The binder covers a surface of the lasso peptide biosynthesis B2 protein from Clostridium sp. SM-530-WT-3G where helices and strands present largely nonpolar side chains, bordered by loops carrying charged residues. All structures and binding outcomes described here are computed predictions, and none comes from an experiment.

Target sequence: MLILSKLYRKLKKFNSFTFVNKIFHIKVYIITGVFRACILYFPFNKLKNYMGNKNEESKRNITKNEYNEAVRIAMTIKRVVKYTPWESKCLVQSLTAQYFLNKKHISSTLYLGLSREEILNPDRKSTELIAHSWIRCGDYFVTGGNGQGFAVVAKFCK

The starting design is a 66-residue minibinder with two helices joined by a loop: NEEELEEEVEETEDQIAYLAHMLMLLQGDGDPEEYKETSKEALKLIPKLKKLQAELAEVRKKSKNN

Folding the sequences together gives this model.
Amino acid sequence: MLILSKLYRKLKKFNSFTFVNKIFHIKVYIITGVFRACILYFPFNKLKNYMGNKNEESKRNITKNEYNEAVRIAMTIKRVVKYTPWESKCLVQSLTAQYFLNKKHISSTLYLGLSREEILNPDRKSTELIAHSWIRCGDYFVTGGNGQGFAVVAKFCK
Amino acid sequence: NEEELEEEVEETEDQIAYLAHMLMLLQGDGDPEEYKETSKEALKLIPKLKKLQAELAEVRKKSKNN
């Protein structure tokens, strides 16, 4: 009953979207699946080349329209990844965001970072590394947060 | 020599990026032992990269002075 009520509210919210926005949510849903498959089955060198120009940073000043598009992409990804049957974690989200930003000719920087678990969760004693991915458009962090606590080990500008 | 150091830095950066990618794949439902081994390998490469970057910076400074 609670599961059906949650599903009904989500379907009602989706139905309130404009037709163009509904199509965009479907595209985001599909693209997360594509990148999940790429992460699992494609060689990392192919994926790395797709991510863009290595060791480059995108511009910080962007137009209001570019900012609004980045926010729309971020919010749509946040909604969609709750319902994908495949894992849509930080790298899937950053690749998905990069894809839609690039289609709109909006420059971005995708980051890969490493940290130690003890830095991120001080209550736990662990020496293992934690990896994370996030993406920036102008000064706005689209998915994955702002990278606080992580050392950047790779970055890609598209 | 500068060109060889540049290649070693790039190769090490690429290895660390690959290992970061693998850690993200193994997070959650991956083999915990493979995660530990991947983490251990990355931990070895990070100081190696820092050393190579410092050596490259020194070679570039000497090249600038000549």
């Amino acid at each position: 009953m609670l599961i059906l009520s949650k599903l009904y509210r989500k379907l009602k919210k989706f139905n309130s979207f404009t037709f163009v926005n509904k199509i965009f949510h479907i595209k985001v849903y599909i693209i997360t699946g594509v990148f999940r498959a790429c992460i699992l089955y494609f060689p990392f060198n192919k994926l790395k080349n797709y991510m863009g120009n290595k060791n480059e940073e995108s511009k910080r000043n962007i137009t209001k329209n570019e900012y609004n598009e980045a926010v729309r992409i971020a919010m749509t990804i946040k909604r969609v990844v709750k319902y994908t049957p495949w894992e849509s974690k930080c790298l899937v989200q950053s690749l998905t965001a990069q894809y839609f930003l690039n289609k709109k000719h909006i420059s971005s920087t995708l980051y890969l970072g490493l940290s130690r678990e003890e830095i991120l969760n001080p209550d736990r004693k662990s020496t293992e590394l934690i990896a994370h991915s996030w993406i920036r458009c102008g000064d706005y962090f689209v998915t994955g947060g702002n990278g606080q606590g992580f050392a950047v080990v790779a970055k890609f500008c598209k | 020599n500068e060109e060889e150091l540049e290649e070693e830095v790039e190769e090490t950066e690429d290895q660390i990026a690959y290992l970061a990618h693998m850690l993200m794949l193994l997070q959650g439902d991956g083999d915990p032992e493979e995660y530990k081994e991947t983490s251990k390998e990355a931990l070895k490469l990070i100081p190696k990269l820092k050393k190579l970057q410092a050596e490259l910076a020194e070679v570039r400074k000497k090249s600038k002075n000549n």

Each candidate is made from, and compared with, the baseline, meaning the best design so far. Mutated positions always belong to the binder, and the residues they contact belong to the target.

The first candidate combines E to H at position 13, D to T at position 14, Y to K at position 18 and L to F at position 43. Originally, E13 hydrogen-bonds to target N55, D14 forms salt bridges with K48 and K54, Y18 rests against F44, and L43 against L129. Predicted binding is much weaker. H13 bonds to the V153 backbone and T14 to K54, while K18 and F43 keep their partners. Losing acidic groups near the target lysines is a plausible cause.

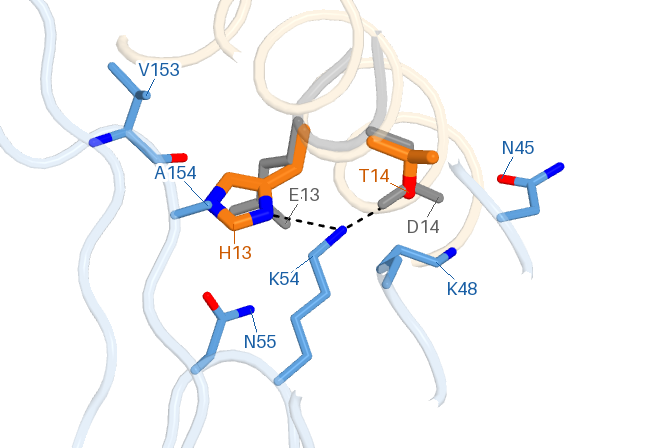
D to T at position 14 and E to H at position 13 near target K48, K54, N55 and V153, with old side chains gray, new ones orange and target residues blue. Throughout, dashed lines are the polar contacts of just the one model drawn; the text follows the consensus of the predictions, so the two can differ.

The next mutations are L to P at position 23, K to L at position 36, A to E at position 42 and L to I at position 43. L23 lies against target A131 and L43 against L129, while K36 grazes E128 and A42 grazes L114 and L129. The candidate ranks far lower, and its placement cannot be modelled reliably. Proline may disrupt the first helix, though its effect is not isolated.

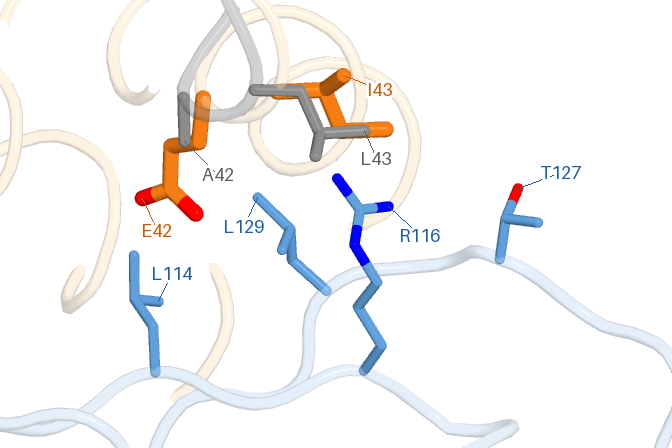
L to I at position 43 and A to E at position 42, with target L114, R116 and L129.

L to Q at position 23 alone replaces the leucine facing target A131. Predicted affinity decreases sharply. Q23 still meets A131, which suggests that a polar amide is costly in this nonpolar spot even when it fits.

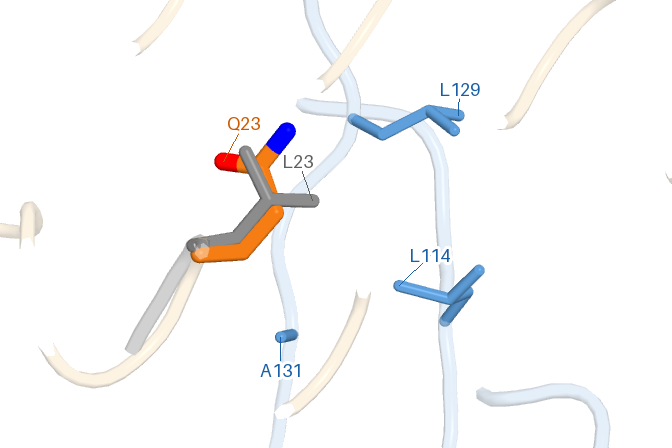
L to Q at position 23, with target L114, L129 and A131.

In the second helix, L to W at position 43 enlarges a side chain touching target L129. The mutation is predicted to be harmless, without being helpful. W43 retains L129, reaches R116 and hydrogen-bonds to the T127 backbone, so there appears to be room but little reward for filling it.

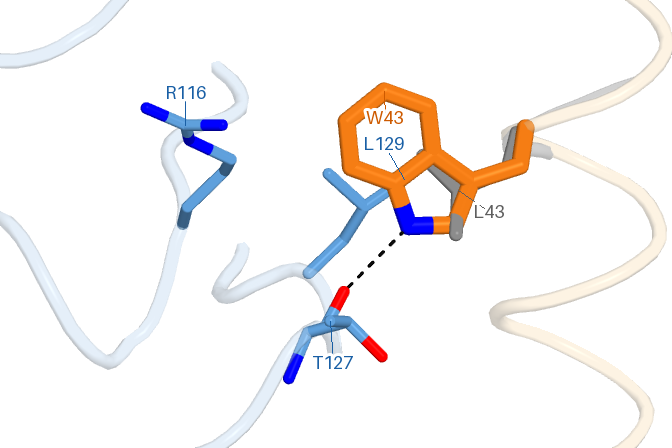
L to W at position 43, with target R116, T127 and L129.

D to G at position 29 removes a negative charge from the binder's loop, close to target E87. Predicted binding is essentially unchanged. G29 makes no lasting contact, and binder Q27 gains a hydrogen bond to the A131 backbone. The original repulsion is probably minor.

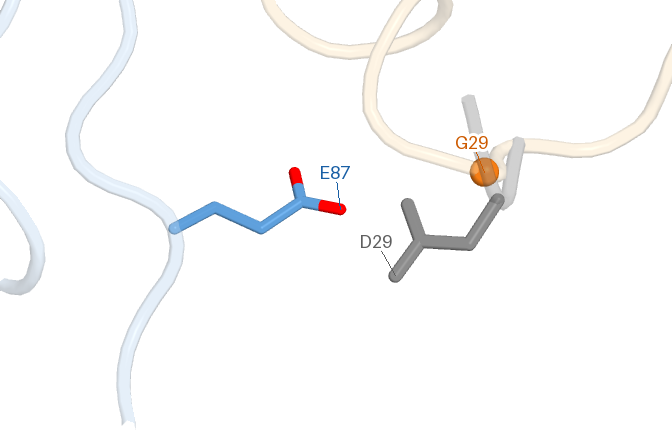
D to G at position 29, with target E87.

Another candidate joins E to S at position 10, M to F at position 24, D to G at position 29 and K to A at position 61. E10 forms a salt bridge with target K54, and M24 nestles among C90, L91, A131, H132 and S133. D29 lies near E87, and K61 has no regular partner. Together the mutations are predicted to destabilize the complex. F24 adds L112, S10 hydrogen-bonds to K54, and binder E13 takes over the salt bridge. These contacts do not explain the loss, although a rigid ring may fit less well than methionine.

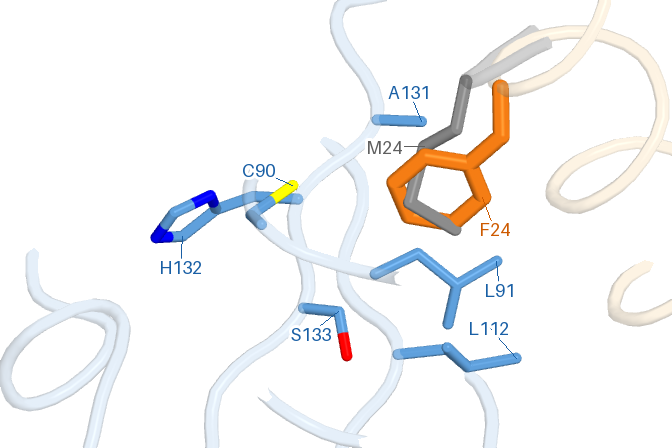
M to F at position 24, with target C90, L91, L112 and A131 to S133.

A to F at position 17 replaces a small residue set against target F44. The candidate ranks lower. F17 also reaches K48, M51, L112, A154 and F156, but binder E10 loses its salt bridge to K54. The ring may keep the helix from seating closely despite its wider reach.

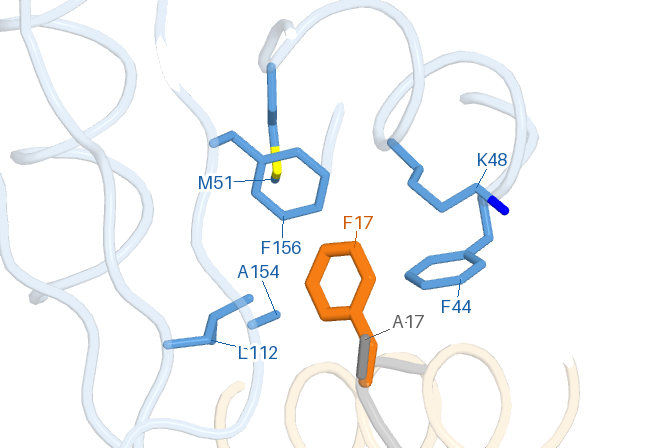
A to F at position 17, with target F44, K48, M51 and F156.

L to F at position 43, beside target L129, is now made alone. Predicted affinity stays about level. F43 adds contact with R116, as tryptophan does. This tolerance points to the mutations at positions 13, 14 and 18 as the likelier source of the first candidate's loss.

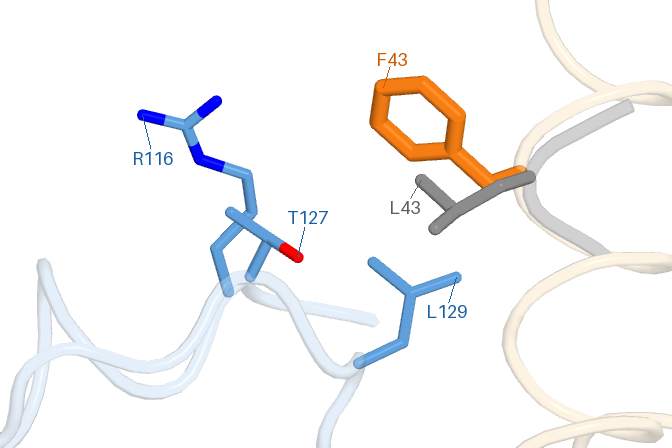
L to F at position 43, with target R116, T127 and L129.

M to A at position 24 shortens the side chain lodged among target C90, L91 and A131 to S133. Predicted binding is far weaker. A24 touches only L91, and binder L23 loses A131. Methionine appears to anchor the helix by filling a pocket that alanine leaves mostly empty.

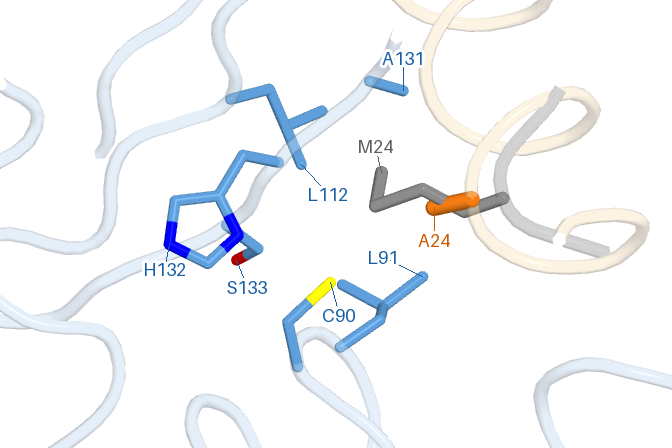
M to A at position 24, with target C90, L91 and A131 to S133.

The following candidate carries Y to S at position 18, M to Q at position 24, L to Y at position 25 and Y to R at position 35. In the baseline, Y18 meets target F44, M24 fills its pocket, L25 meets I39, and Y35 lies on E128 while bonding to the L129 backbone. Predicted affinity decreases greatly. S18 keeps F44, Q24 bonds to S133 but loses L91, Y25 shifts to L40, and R35 trades the backbone bond for a salt bridge with E128. The new polar interactions may not repay the lost nonpolar burial.

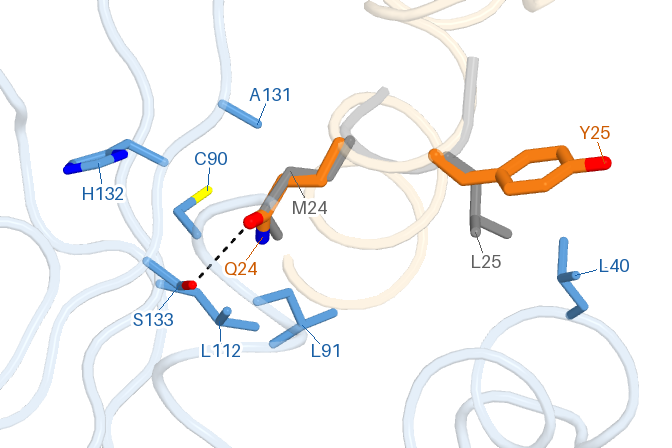
M to Q at position 24 and L to Y at position 25, with target L40, L91 and S133.

H to R at position 21, L to R at position 23, Y to R at position 35 and S to G at position 39 come together. H21 contacts target I39 and F44, L23 contacts A131, and both Y35 and S39 hydrogen-bond to the L129 backbone. This combination ranks lower. The arginines find backbone partners: R21 at I39 and F42, R23 at S126 and L129, and R35 at T127. However, G39 makes only glancing contact and binder A20 leaves L114, so the long, charged side chains may loosen the central packing.

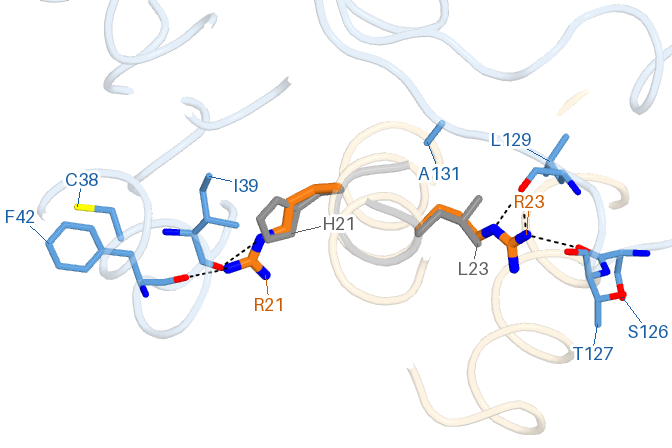
H to R at position 21 and L to R at position 23, with target I39, F42, S126 and L129.

L to I at position 23 moves the branch point of the side chain facing target A131. Predicted binding is stronger, and this candidate becomes the baseline. I23 touches L129 as well as A131. Binder H21 and Q27 gain hydrogen bonds to the backbones of I39 and A131, respectively, and binder M24 exchanges C90 for L112. Isoleucine probably seats the helix better while keeping the site nonpolar.

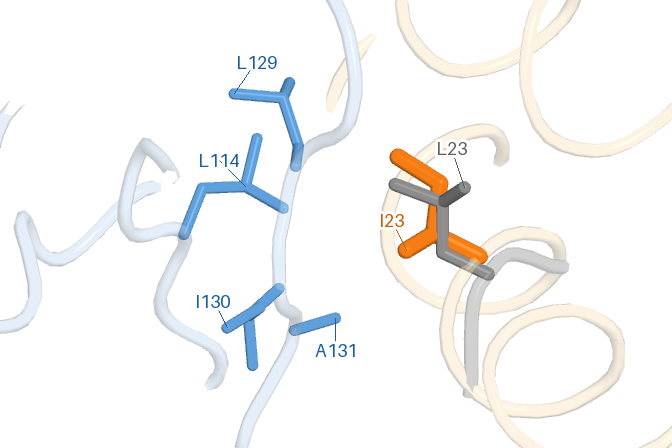
L to I at position 23, with target L114, L129, I130 and A131.

The new baseline receives E to Q at position 13, D to V at position 14, A to V at position 20 and I to F at position 23. E13 bonds to target N55, D14 pairs with K48 and K54, A20 meets L114, and I23 spans L129 and A131. The set is predicted to be very harmful, and no dependable bound arrangement emerges. Lost charge pairing and central crowding are both possible causes.

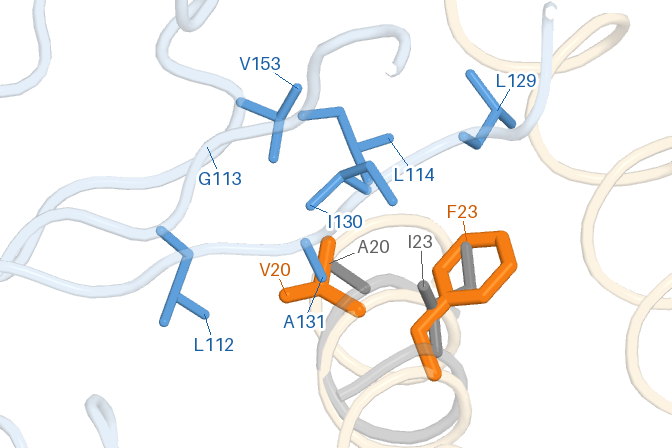
I to F at position 23 and A to V at position 20, with target L114, L129 and A131.

E to H at position 13, on its own, replaces the hydrogen-bond partner of target N55. Predicted affinity decreases. H13 only brushes N55 and V153, and binder H21 loses its bond to the I39 backbone. Glutamate's reach and charge likely suit the target loop that carries N55 and K54.

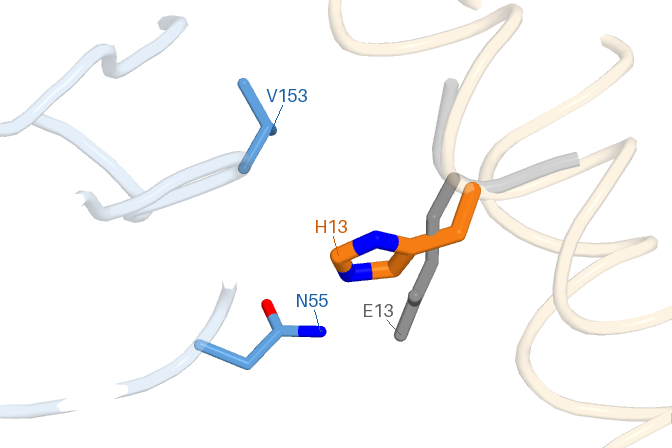
E to H at position 13, with target N55 and V153.

A further candidate has D to Y at position 14, Y to W at position 18, S to F at position 39 and L to Q at position 43. Beforehand, D14 pairs with target K48 and K54, Y18 touches F44, S39 bonds to the L129 backbone, and L43 touches T127 and L129. It ranks much lower. Y14 lies against F44, N45 and K48, W18 keeps F44, F39 meets T127 and L129, and Q43 hardly engages. The aromatic contacts apparently cannot replace the lost salt bridges, backbone bond and leucine packing.

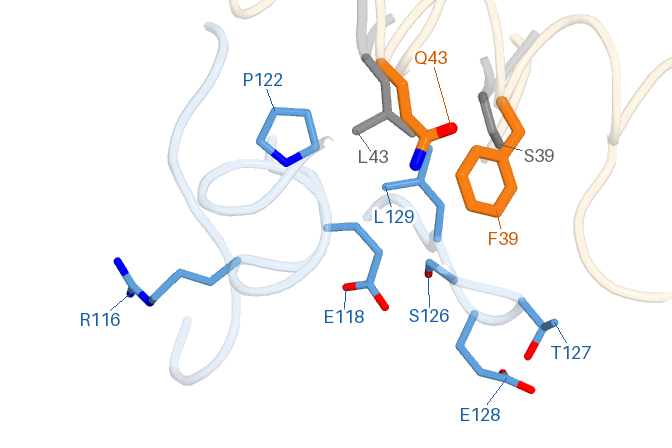
S to F at position 39 and L to Q at position 43, with target E118, P122, T127 and L129.

Next come L to V at position 25, Y to F at position 35, K to L at position 36 and K to D at position 40. L25 contacts target I39, Y35 contacts E128 and bonds to the L129 backbone, and both lysines skim T127. Predicted binding is weaker. F35 and L36 touch E128, while V25 and D40 make little or no contact. F35 lacks tyrosine's hydroxyl and loses the backbone bond, a possible contributor.

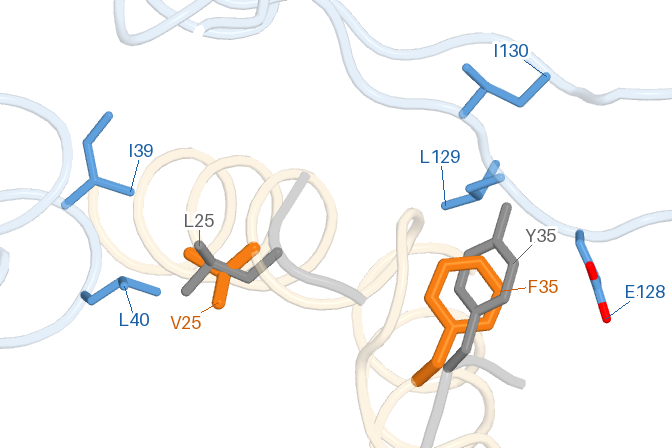
Y to F at position 35 and L to V at position 25, with target I39, L40, E128 and L129.

Another set comprises E to H at position 13, D to T at position 14, M to K at position 24 and L to I at position 25. E13 bonds to target N55, D14 pairs with K48 and K54, M24 sits among L91, L112 and A131 to S133, and L25 meets I39. Predicted affinity decreases steeply, and the binder's placement is too uncertain to assign contacts. Burying lysine's charge in the methionine pocket is probably costly, and removing the acidic side chains may add to the loss.

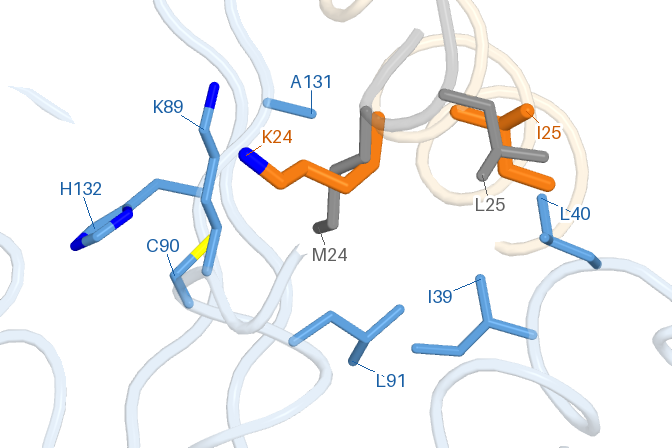
M to K at position 24 and L to I at position 25, with target I39, C90, L91, A131 and H132.

Made separately, L to V at position 25 trims the side chain on target I39. The candidate ranks about level with the baseline. V25 only grazes I39 and L40, so this packing seems dispensable, and the earlier loss in the combination containing V25 more likely involves position 35, 36 or 40.

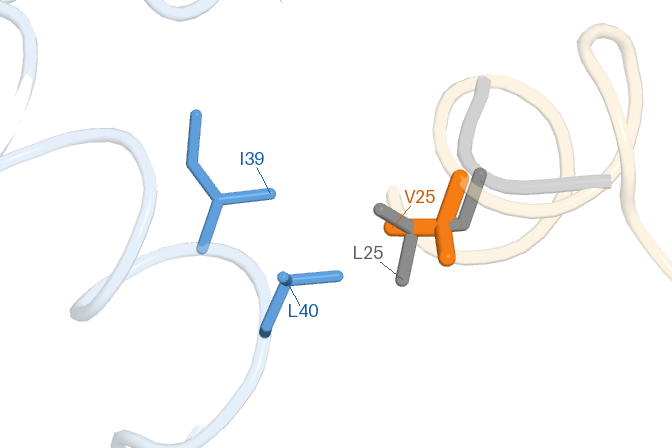
L to V at position 25, with target I39 and L40.

E to S at position 10, H to Y at position 21, L to Q at position 25 and N to Q at position 65 are then combined. E10 pairs with target K54, H21 touches I39 and F44 while bonding to the I39 backbone, L25 meets I39, and N65 has no regular partner. Predicted affinity increases, and this candidate becomes the baseline. Y21 keeps histidine's interactions and extends to L91. S10 hydrogen-bonds to K54 as binder E13 takes up the salt bridge, Q25 skims R36 and I39, and Q65 remains unengaged. Tyrosine's longer reach may improve the packing, but no mutation can be credited individually.

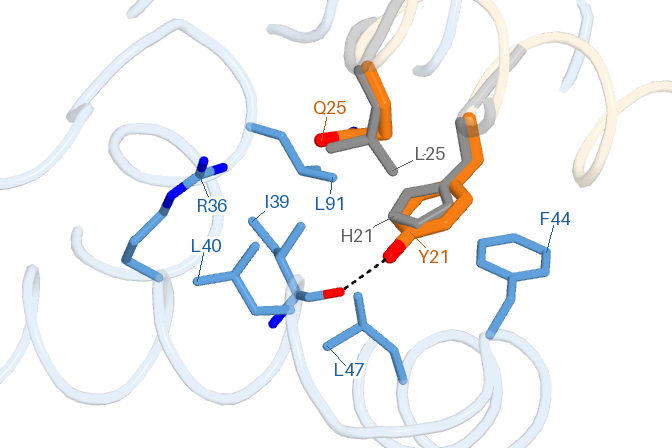
H to Y at position 21 and L to Q at position 25, with target R36, I39, F44 and L91.

This candidate is the best overall. It ranks higher than the starting design, has a confidently predicted interface, and carries forward S10, Y21, I23, Q25 and Q65.

Final sequence: NEEELEEEVSETEDQIAYLAYMIMQLQGDGDPEEYKETSKEALKLIPKLKKLQAELAEVRKKSKQN

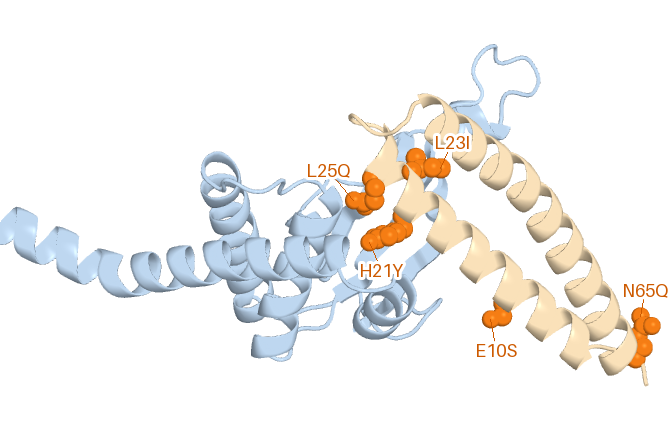
The whole final complex, with the target pale blue, the binder pale orange and the side chains that differ from the start as orange spheres.

Against this target, the predictions favor a first helix with a closely fitted nonpolar center: methionine at position 24 in the pocket of target L91, L112 and A131 to S133, and isoleucine at position 23 against L129 and A131. Around them, the best design keeps alanines at positions 17 and 20 and places tyrosine at position 21 across target I39, F44 and L91. Acidic residues at positions 13 and 14 appear to suit target K48, K54 and N55, while hydroxyl-bearing side chains at positions 35 and 39 tie the second helix to the L129 backbone. There is some freedom at positions 25 and 29, and position 43 accepts large aromatic residues. The clearest choices to avoid are alanine at position 24, glutamine at 23, phenylalanine at 17 and histidine at 13. On evidence from combined mutations only, the predictions also disfavor charge or proline in the nonpolar center, and the loss of the acid at position 14 or the hydroxyls at positions 35 and 39.